A surface that sets acidic side chains among exposed hydrophobic ones poses a double problem for a binder: covering the nonpolar groups is rewarding, but burying a nearby charge without a partner is costly. The DUF2187 domain-containing protein from Bacillus presents such a site, spread over a short helix, β-strands and loops. The binder here is an antibody Fv, with heavy chain (HC) and light chain (LC) variable domains.

Target sequence: MDKVVTVKKGEFVHFSYRDDASLKFTGYVVSVLNNTIIVDISEDLQLKGYEEIESRQVVKHGCYEKIDMHTDKK

Starting design: VH: EVQLVESGGGLVQPGGSLKLSCAASGFTFNDLLMNWVRQAPGKGLEWVARISDLFGVIDTYYADSVKDRFTISRDDSKNTAYLQMNNLKTEDTAVYYCARPGYLRGEVFAYWGQGTLVTVSS VL: QTVVTQEPSLTVSPGGTVTLTCGSSTGAVTTRNNANWVQQKPGQAPRGLIGSTSNRISGTPARFSGSLLGGKAALTLSGVQPEDEAEYYCLLNYRGQIVFGGGTKLTVL

Computed backbone of the complex, before any changes:
């Protein structure tokens, strides 16, 4: 039976890169699929200066953490 | 005016520990990126570690020479970044600088502190 | 191990033009390597000059320009002044790893 999906389009996630687990990315969910999500990491790529990594990443369910975005107190 | 002031350097024996601080003023510490860079006496610059903050997510990166021995961190309430250095070796002897970006993200090493000396010697 | 290579030393006359280069052992340098250039005078902390390959950091004199040239990052000084005598480091970004070159000692004679 499929797991319950807990993220929605537009929410933010953090995950390890599939080809190098020491390399981590943060981005927003573009699509939620049966077994995966598609995440846009373009802002993080620009921050970190990575040259050959695609801005859209496919991440399996269970391989990402949902980020709770907090309002700046000021 | 942006200022960075490193502190916490000193003399330590091999295997010892030190914690360096980089106190920032003239900007909020909410800047997304901070680096530590070191310079051994008479030598060139060597990158040590980086900390970044994107959407409240902290990511850290280390040079291979210090991985698993050094930990970079930040305390936004004190506008201060830290470098915890454990299991120090004689090759870690250097002046340690912190550096931050300028107005554009690609200007990663725009502002530098004056450095703090770490000496690792028996 | 990625190695970033710079000329060990260069000499230029006051008012002259000189170009420092920054090459990578992994291949051609591109804008994605985010080349930065840093100046260090004896006994002083480093100072940032150029970021993003060609952007002059605030306070960098107009005689400094950055570019890509022949598969390397390049720093060109036009109209060199005596106070430009210093060591110049480039650095390149490789997926979060920062690699500094060995530095170029610029002598102004």

All structures and effects described here come from a predictive model, not from measurement, and real binding may differ. Binder residues are marked HC or LC, and unmarked residues belong to the target. Numbering runs sequentially along each chain and follows no antibody scheme. Each step is compared with the reference, the best design up to that point.

Step 1, HC L54V/D59L, is predicted to be harmful to binding. Both positions lie in CDR-H2. In the reference, HC L54 rests against D44 of the helix, while HC D59, though close to that same acid, forms a hydrogen bond with H14 and a salt bridge with K48. Leucine can supply neither polar interaction, and valine shortens the reach toward the helix. Either loss could matter, but the variant has no reliable placement on the target, so its own contacts are unknown.

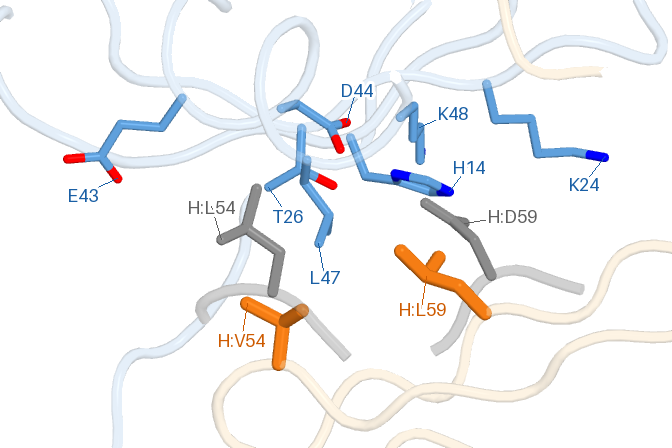
HC L54V/D59L is overlaid on the reference pose near H14, D44 and K48, with old side chains in gray, new ones in orange and target residues in blue. In every panel, a dashed line is a polar contact in that particular model; only those that persist from model to model count as bonds in the text.

If the replacements of step 2, HC L33F/LC N93G, were made, binding would probably be compromised. HC L33 in CDR-H1 meets L47, leucine against leucine, and LC N93 in CDR-L3 only grazes K48 and G49. No dependable complex emerges for the variant. A phenyl ring may crowd the helix, or glycine may loosen its loop.

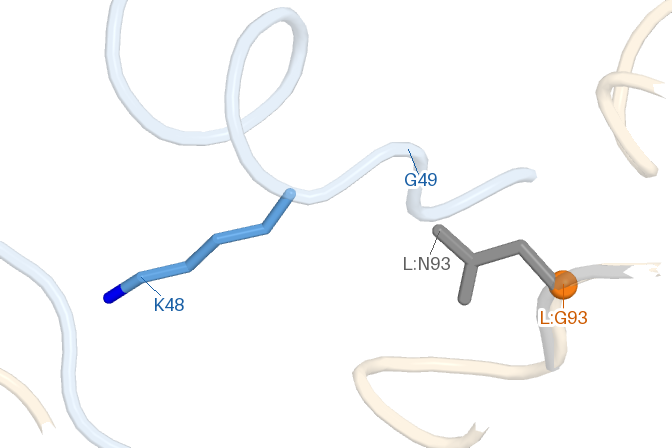
LC N93G is superimposed on the reference pose beside K48 and G49.

Step 3, HC D59S/LC G96Y, makes predicted binding weaker. Serine removes the charge that pairs with K48, and tyrosine puts a large ring in CDR-L3 where glycine lightly brushes K48 and Y50. The model cannot settle on a binding mode, leaving lost charge and added bulk as possible causes.

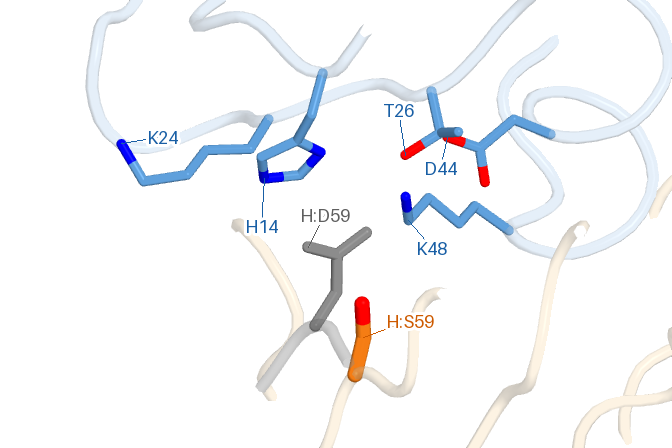
HC D59S is shown with H14, D44 and K48.

Under HC L32P/L54I, step 4, interaction with the target is expected to be disfavoured. HC L32 in CDR-H1 has no lasting contact, so proline would presumably act by constraining the backbone. Isoleucine keeps the volume of HC L54 but moves its branch point, which may spoil the fit against D44. The variant's position is too uncertain to confirm either idea.

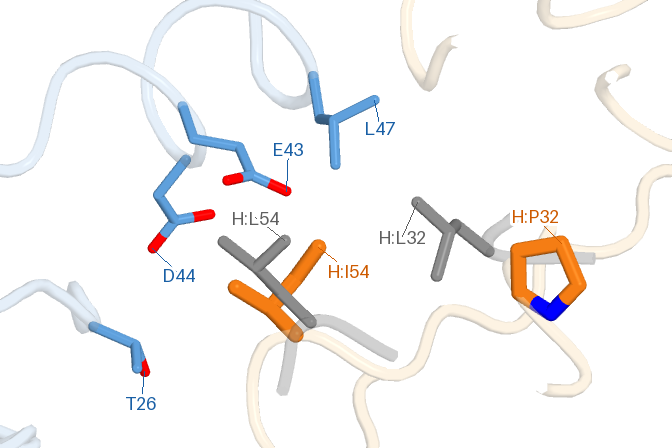
HC L32P/L54I appears with T26, E43, D44 and L47.

With HC R50F/F55W in place at step 5, the binder plausibly binds worse, according to the model. Within CDR-H2, HC R50 just reaches K48 and Y50, while HC F55 lies on the hydrophobic pair F12 and M69. Tryptophan may be too large for that patch, and losing arginine removes a positive charge near an acidic site. No trustworthy pose is available to separate these effects.

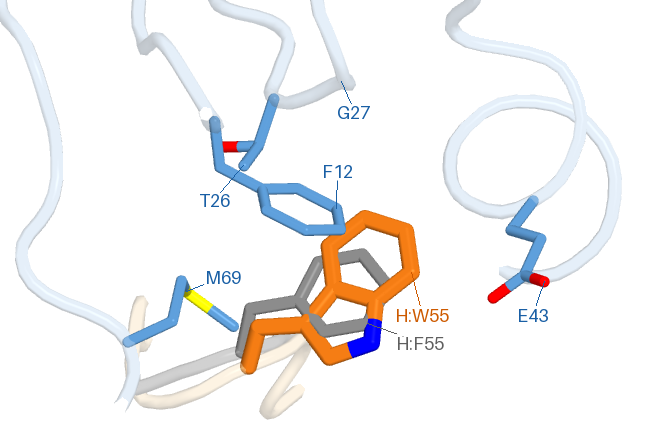
HC F55W is drawn with F12, T26, E43 and M69.

For binding to the target, HC R50N/D59S in step 6 is computed to be harmful. Two charged side chains that approach K48 become smaller and neutral, and the variant cannot be placed with confidence. Giving up the salt bridge from HC D59 is a possible cause, although the arginine replacement may contribute.

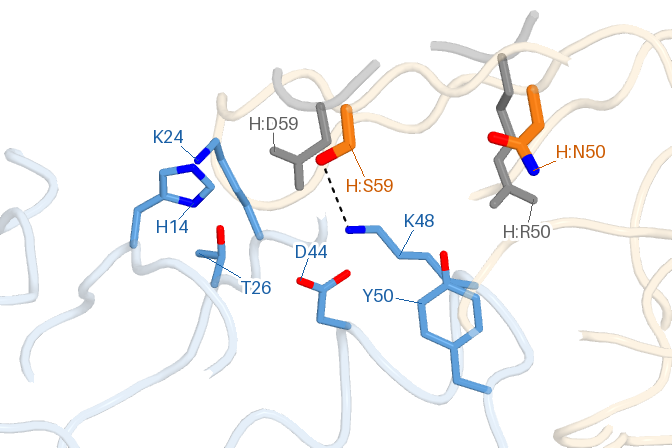
HC R50N/D59S is shown near H14, D44, K48 and Y50.

Were HC F55G/LC N93Q adopted in step 7, binding would be expected to suffer. Glycine deletes the ring that covers F12 and M69, and glutamine lengthens a side chain at the fringe of K48 and G49. The bound arrangement is again unresolved. Lost hydrophobic cover is a natural explanation, but it is not tested alone.

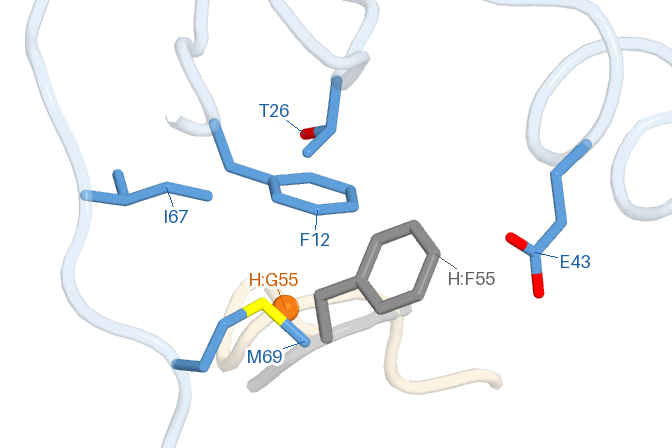
HC F55G is seen with F12, E43, I67 and M69.

Step 8, LC R32Y/R95D, weakens modelled binding. LC R32 in CDR-L1 lies along E51 and hydrogen-bonds to its backbone, while LC R95 in CDR-L3 leans on Y50. The variant, which finds no convincing pose, loses both positive charges and adds a negative one near E51 and E52. Repulsion from this acidic loop is a reasonable inference.

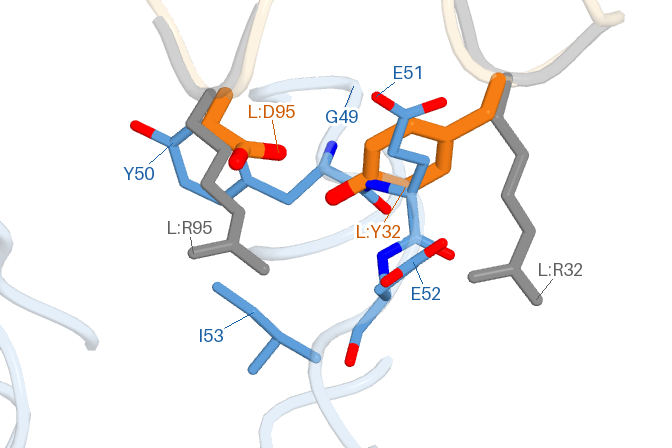
LC R32Y/R95D is laid over the reference pose near Y50, E51 and E52.

Under HC D59S/LC N93M, step 9, the interaction is predicted to be essentially unaffected. The binder shifts on the target, and neither new side chain keeps a steady contact. The bonds from HC D59 to H14 and K48 are gone, as is the faint touch of LC N93 on K48 and G49. The contacts do not explain why this costs so little, but the aspartate appears dispensable in at least one setting. The starting design remains the reference.

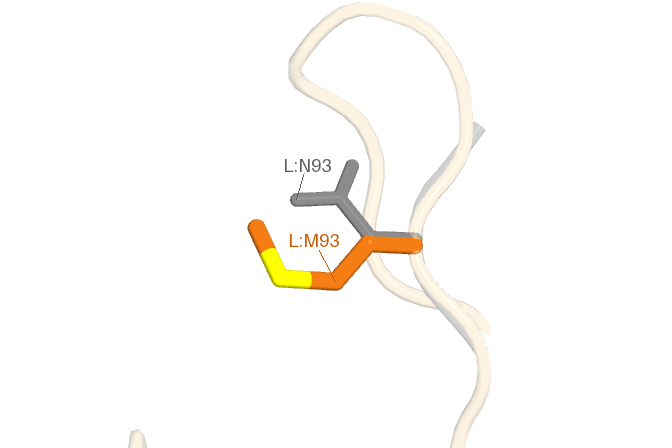
LC N93M is shown with the old binder laid onto the new pose and no target residue near enough to draw.

With LC R32A/G96V in place at step 10, the model suggests that the binder binds better. Alanine gives up the arginine's hydrogen bond to the E51 backbone and sits against E52 instead. Valine reaches S22, where glycine had only skimmed K48 and Y50. Contacts also appear elsewhere: HC L33 with K48, HC F55 with E43, and LC R95 with L23. Gains on both chains suggest that trimming one side chain and enlarging another lets the whole Fv seat more closely, though neither replacement can be credited alone. Both enter the reference.

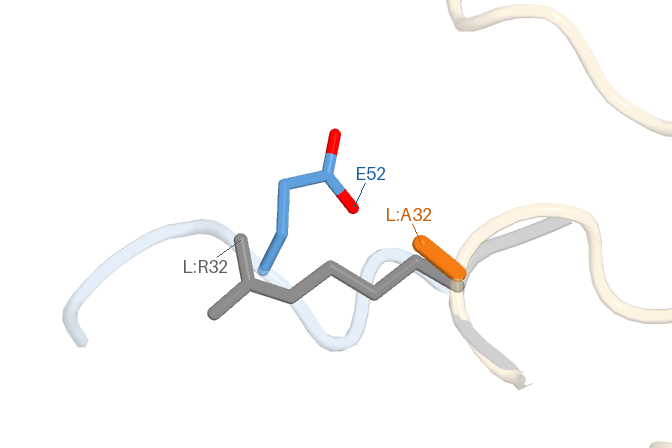
LC R32A is shown beside E52, with the old binder laid onto the new pose.

Step 11, HC R105S/LC R95L, is predicted to be beneficial for binding. In CDR-H3, serine keeps the contact that arginine made with Q46. In CDR-L3, leucine preserves both the packing against L23 and a hydrogen bond from its own backbone to Y50. The salt bridge between LC R95 and E52 is lost, but LC T31 now hydrogen-bonds to that glutamate. An exposed salt bridge often yields little once desolvation and side-chain ordering are paid for, so the shorter residues may keep the useful contacts at lower cost. The pair is carried forward.

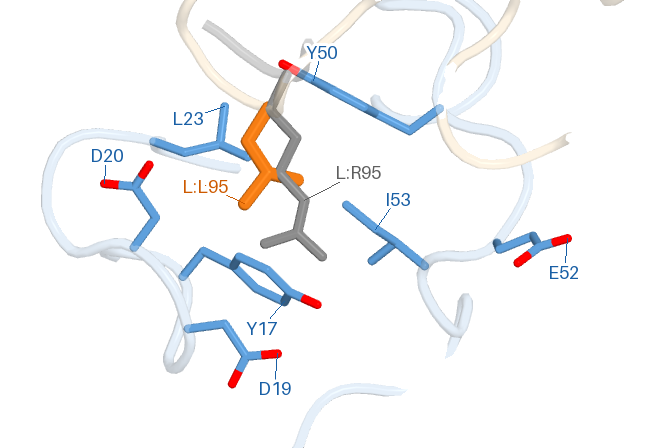
LC R95L is drawn with Y17, L23, Y50 and E52.

If HC S105R/LC V96G were made, as in step 12, predicted binding would be severely compromised. Both replacements restore starting residues. Arginine still meets Q46 and even adds a hydrogen bond to the Y50 backbone. Glycine, however, abandons valine's hold on S22 and L23 for a glancing approach to L23 and Y50. In CDR-H2, HC L54 and HC F55 lose E43, and HC D59 no longer packs against K48. Together with step 10, this hints that LC V96 helps seat the whole interface, although the bulky arginine may share the blame. The reference stands.

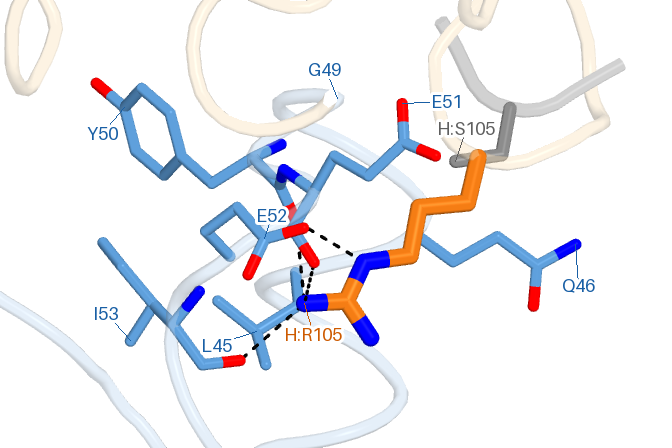
HC S105R appears with Q46, Y50, E51 and E52.

Step 13, HC D59W/S105L, makes computed binding far weaker. In the reference, HC D59 bonds to H14 and both touches and ion-pairs with K48, while HC S105 meets Q46. Tryptophan brings a large neutral ring to the first of these polar spots, and leucine adds nonpolar bulk at the second. Crowding and lost charge pairing are plausible, but the variant yields no credible complex to inspect.

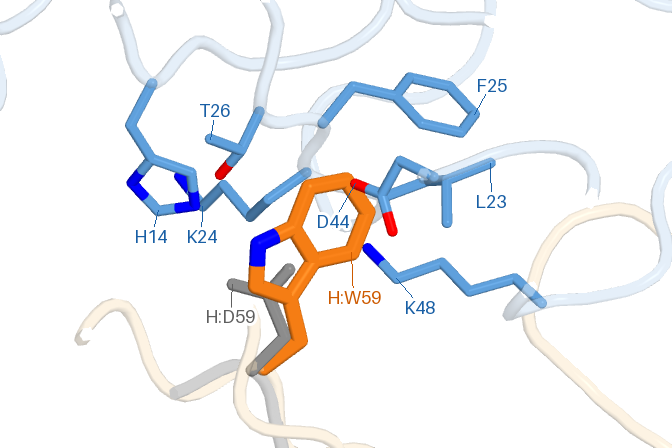
HC D59W is overlaid on the reference pose among H14, L23, D44 and K48.

Under HC L33N/S105D, step 14, interaction is expected to be strongly disfavoured. Asparagine still touches L47 and hydrogen-bonds to its backbone, but loses leucine's contact with K48. Aspartate stays against Q46 and adds a hydrogen bond to it, while LC N34 loses its bond to the G49 backbone. New hydrogen bonds need not be a net gain, because they replace bonds to water. Here they may fail to repay thinner hydrophobic cover on the helix, an extra negative charge near an acidic surface, or both.

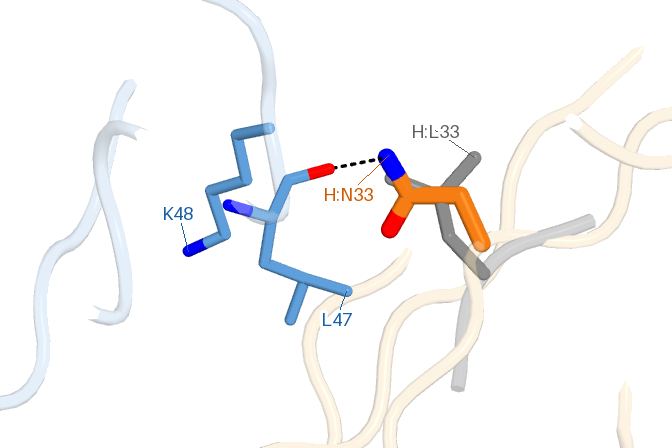
HC L33N is shown with L47 and K48.

With HC D31K/F55H in place at step 15, the binder is modelled as binding better. Histidine retains the phenylalanine's contacts with F12, E43 and M69 and adds a hydrogen bond to E43. A ring that is both flat and polar seems well suited to this border between hydrophobic and acidic surface. In CDR-H1, HC D31 had no persistent contact and lysine only grazes L47, so any contribution from it may be longer-range electrostatics. Their shares cannot be separated, and both join the reference.

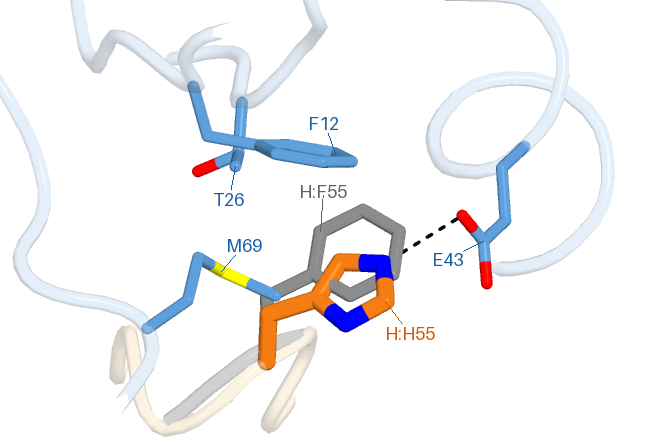
HC F55H is seen with F12, T26, E43 and M69.

For binding, HC D53N/S105V in step 16 is predicted to be of little consequence. Asparagine in CDR-H2 remains as marginal to L47 as aspartate was, and valine meets Q46 as serine did. L47 gains a contact with HC S52 and loses one with HC L33, an exchange that may roughly balance. The reference is unchanged.

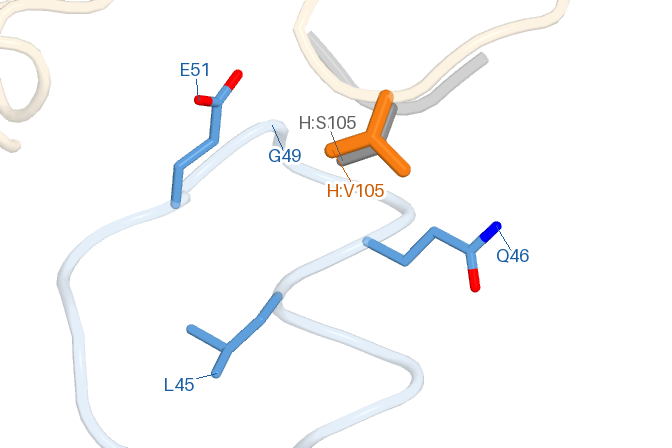
HC S105V is drawn with L45, Q46, G49 and E51.

The best design overall is therefore that of step 15, carrying HC D31K/F55H/R105S and LC R32A/R95L/G96V. It is predicted to bind far better than the starting design, and its interface is modelled with confidence.

Final design: VH: EVQLVESGGGLVQPGGSLKLSCAASGFTFNKLLMNWVRQAPGKGLEWVARISDLHGVIDTYYADSVKDRFTISRDDSKNTAYLQMNNLKTEDTAVYYCARPGYLSGEVFAYWGQGTLVTVSS VL: QTVVTQEPSLTVSPGGTVTLTCGSSTGAVTTANNANWVQQKPGQAPRGLIGSTSNRISGTPARFSGSLLGGKAALTLSGVQPEDEAEYYCLLNYLVQIVFGGGTKLTVL

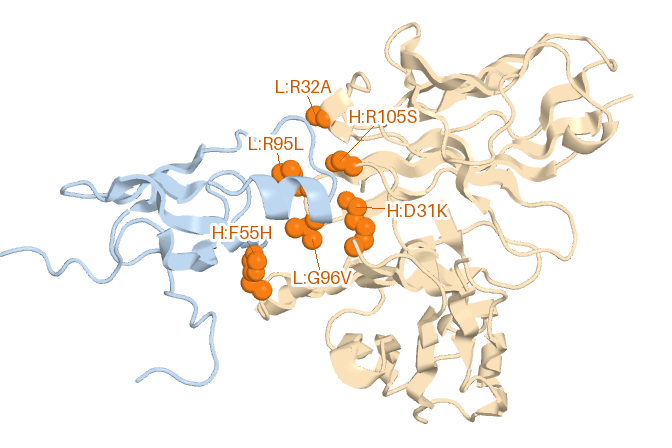
The whole final complex is shown with the target in pale blue, the binder in pale orange and the side chains that differ from the start as orange spheres.

The predictions favour a binder that covers the target's helix with medium-sized aliphatic side chains: HC L33 on L47 and K48, and HC L54 on E43, D44, L47 and the neighbouring T26. Alongside, they favour a compact ring, HC H55, that covers F12 and M69 while bonding to E43, with HC V57 over H14 and I67. HC D59 suits H14 and K48, and no variant lacking it does better. Around S22 and L23, the preferred partners are hydrophobic, namely LC L95 and LC V96, supported by the framework residue HC Y61.

Along the loop from G49 to E52, the favoured design relies on hydrogen bonds from the small neutral residues LC T31, LC N34 and LC S52, plus one from HC R50 to Y50. It keeps LC A32 short and offers Q46 a small uncharged side chain at HC 105, serine or possibly valine. Because the replacements come in pairs, these individual preferences remain inferences. On that footing, the predictions discourage large aromatics in place of smaller interface residues, glycine where a side chain provides packing, new acids facing this site, and hydrogen bonds gained at the expense of hydrophobic contact.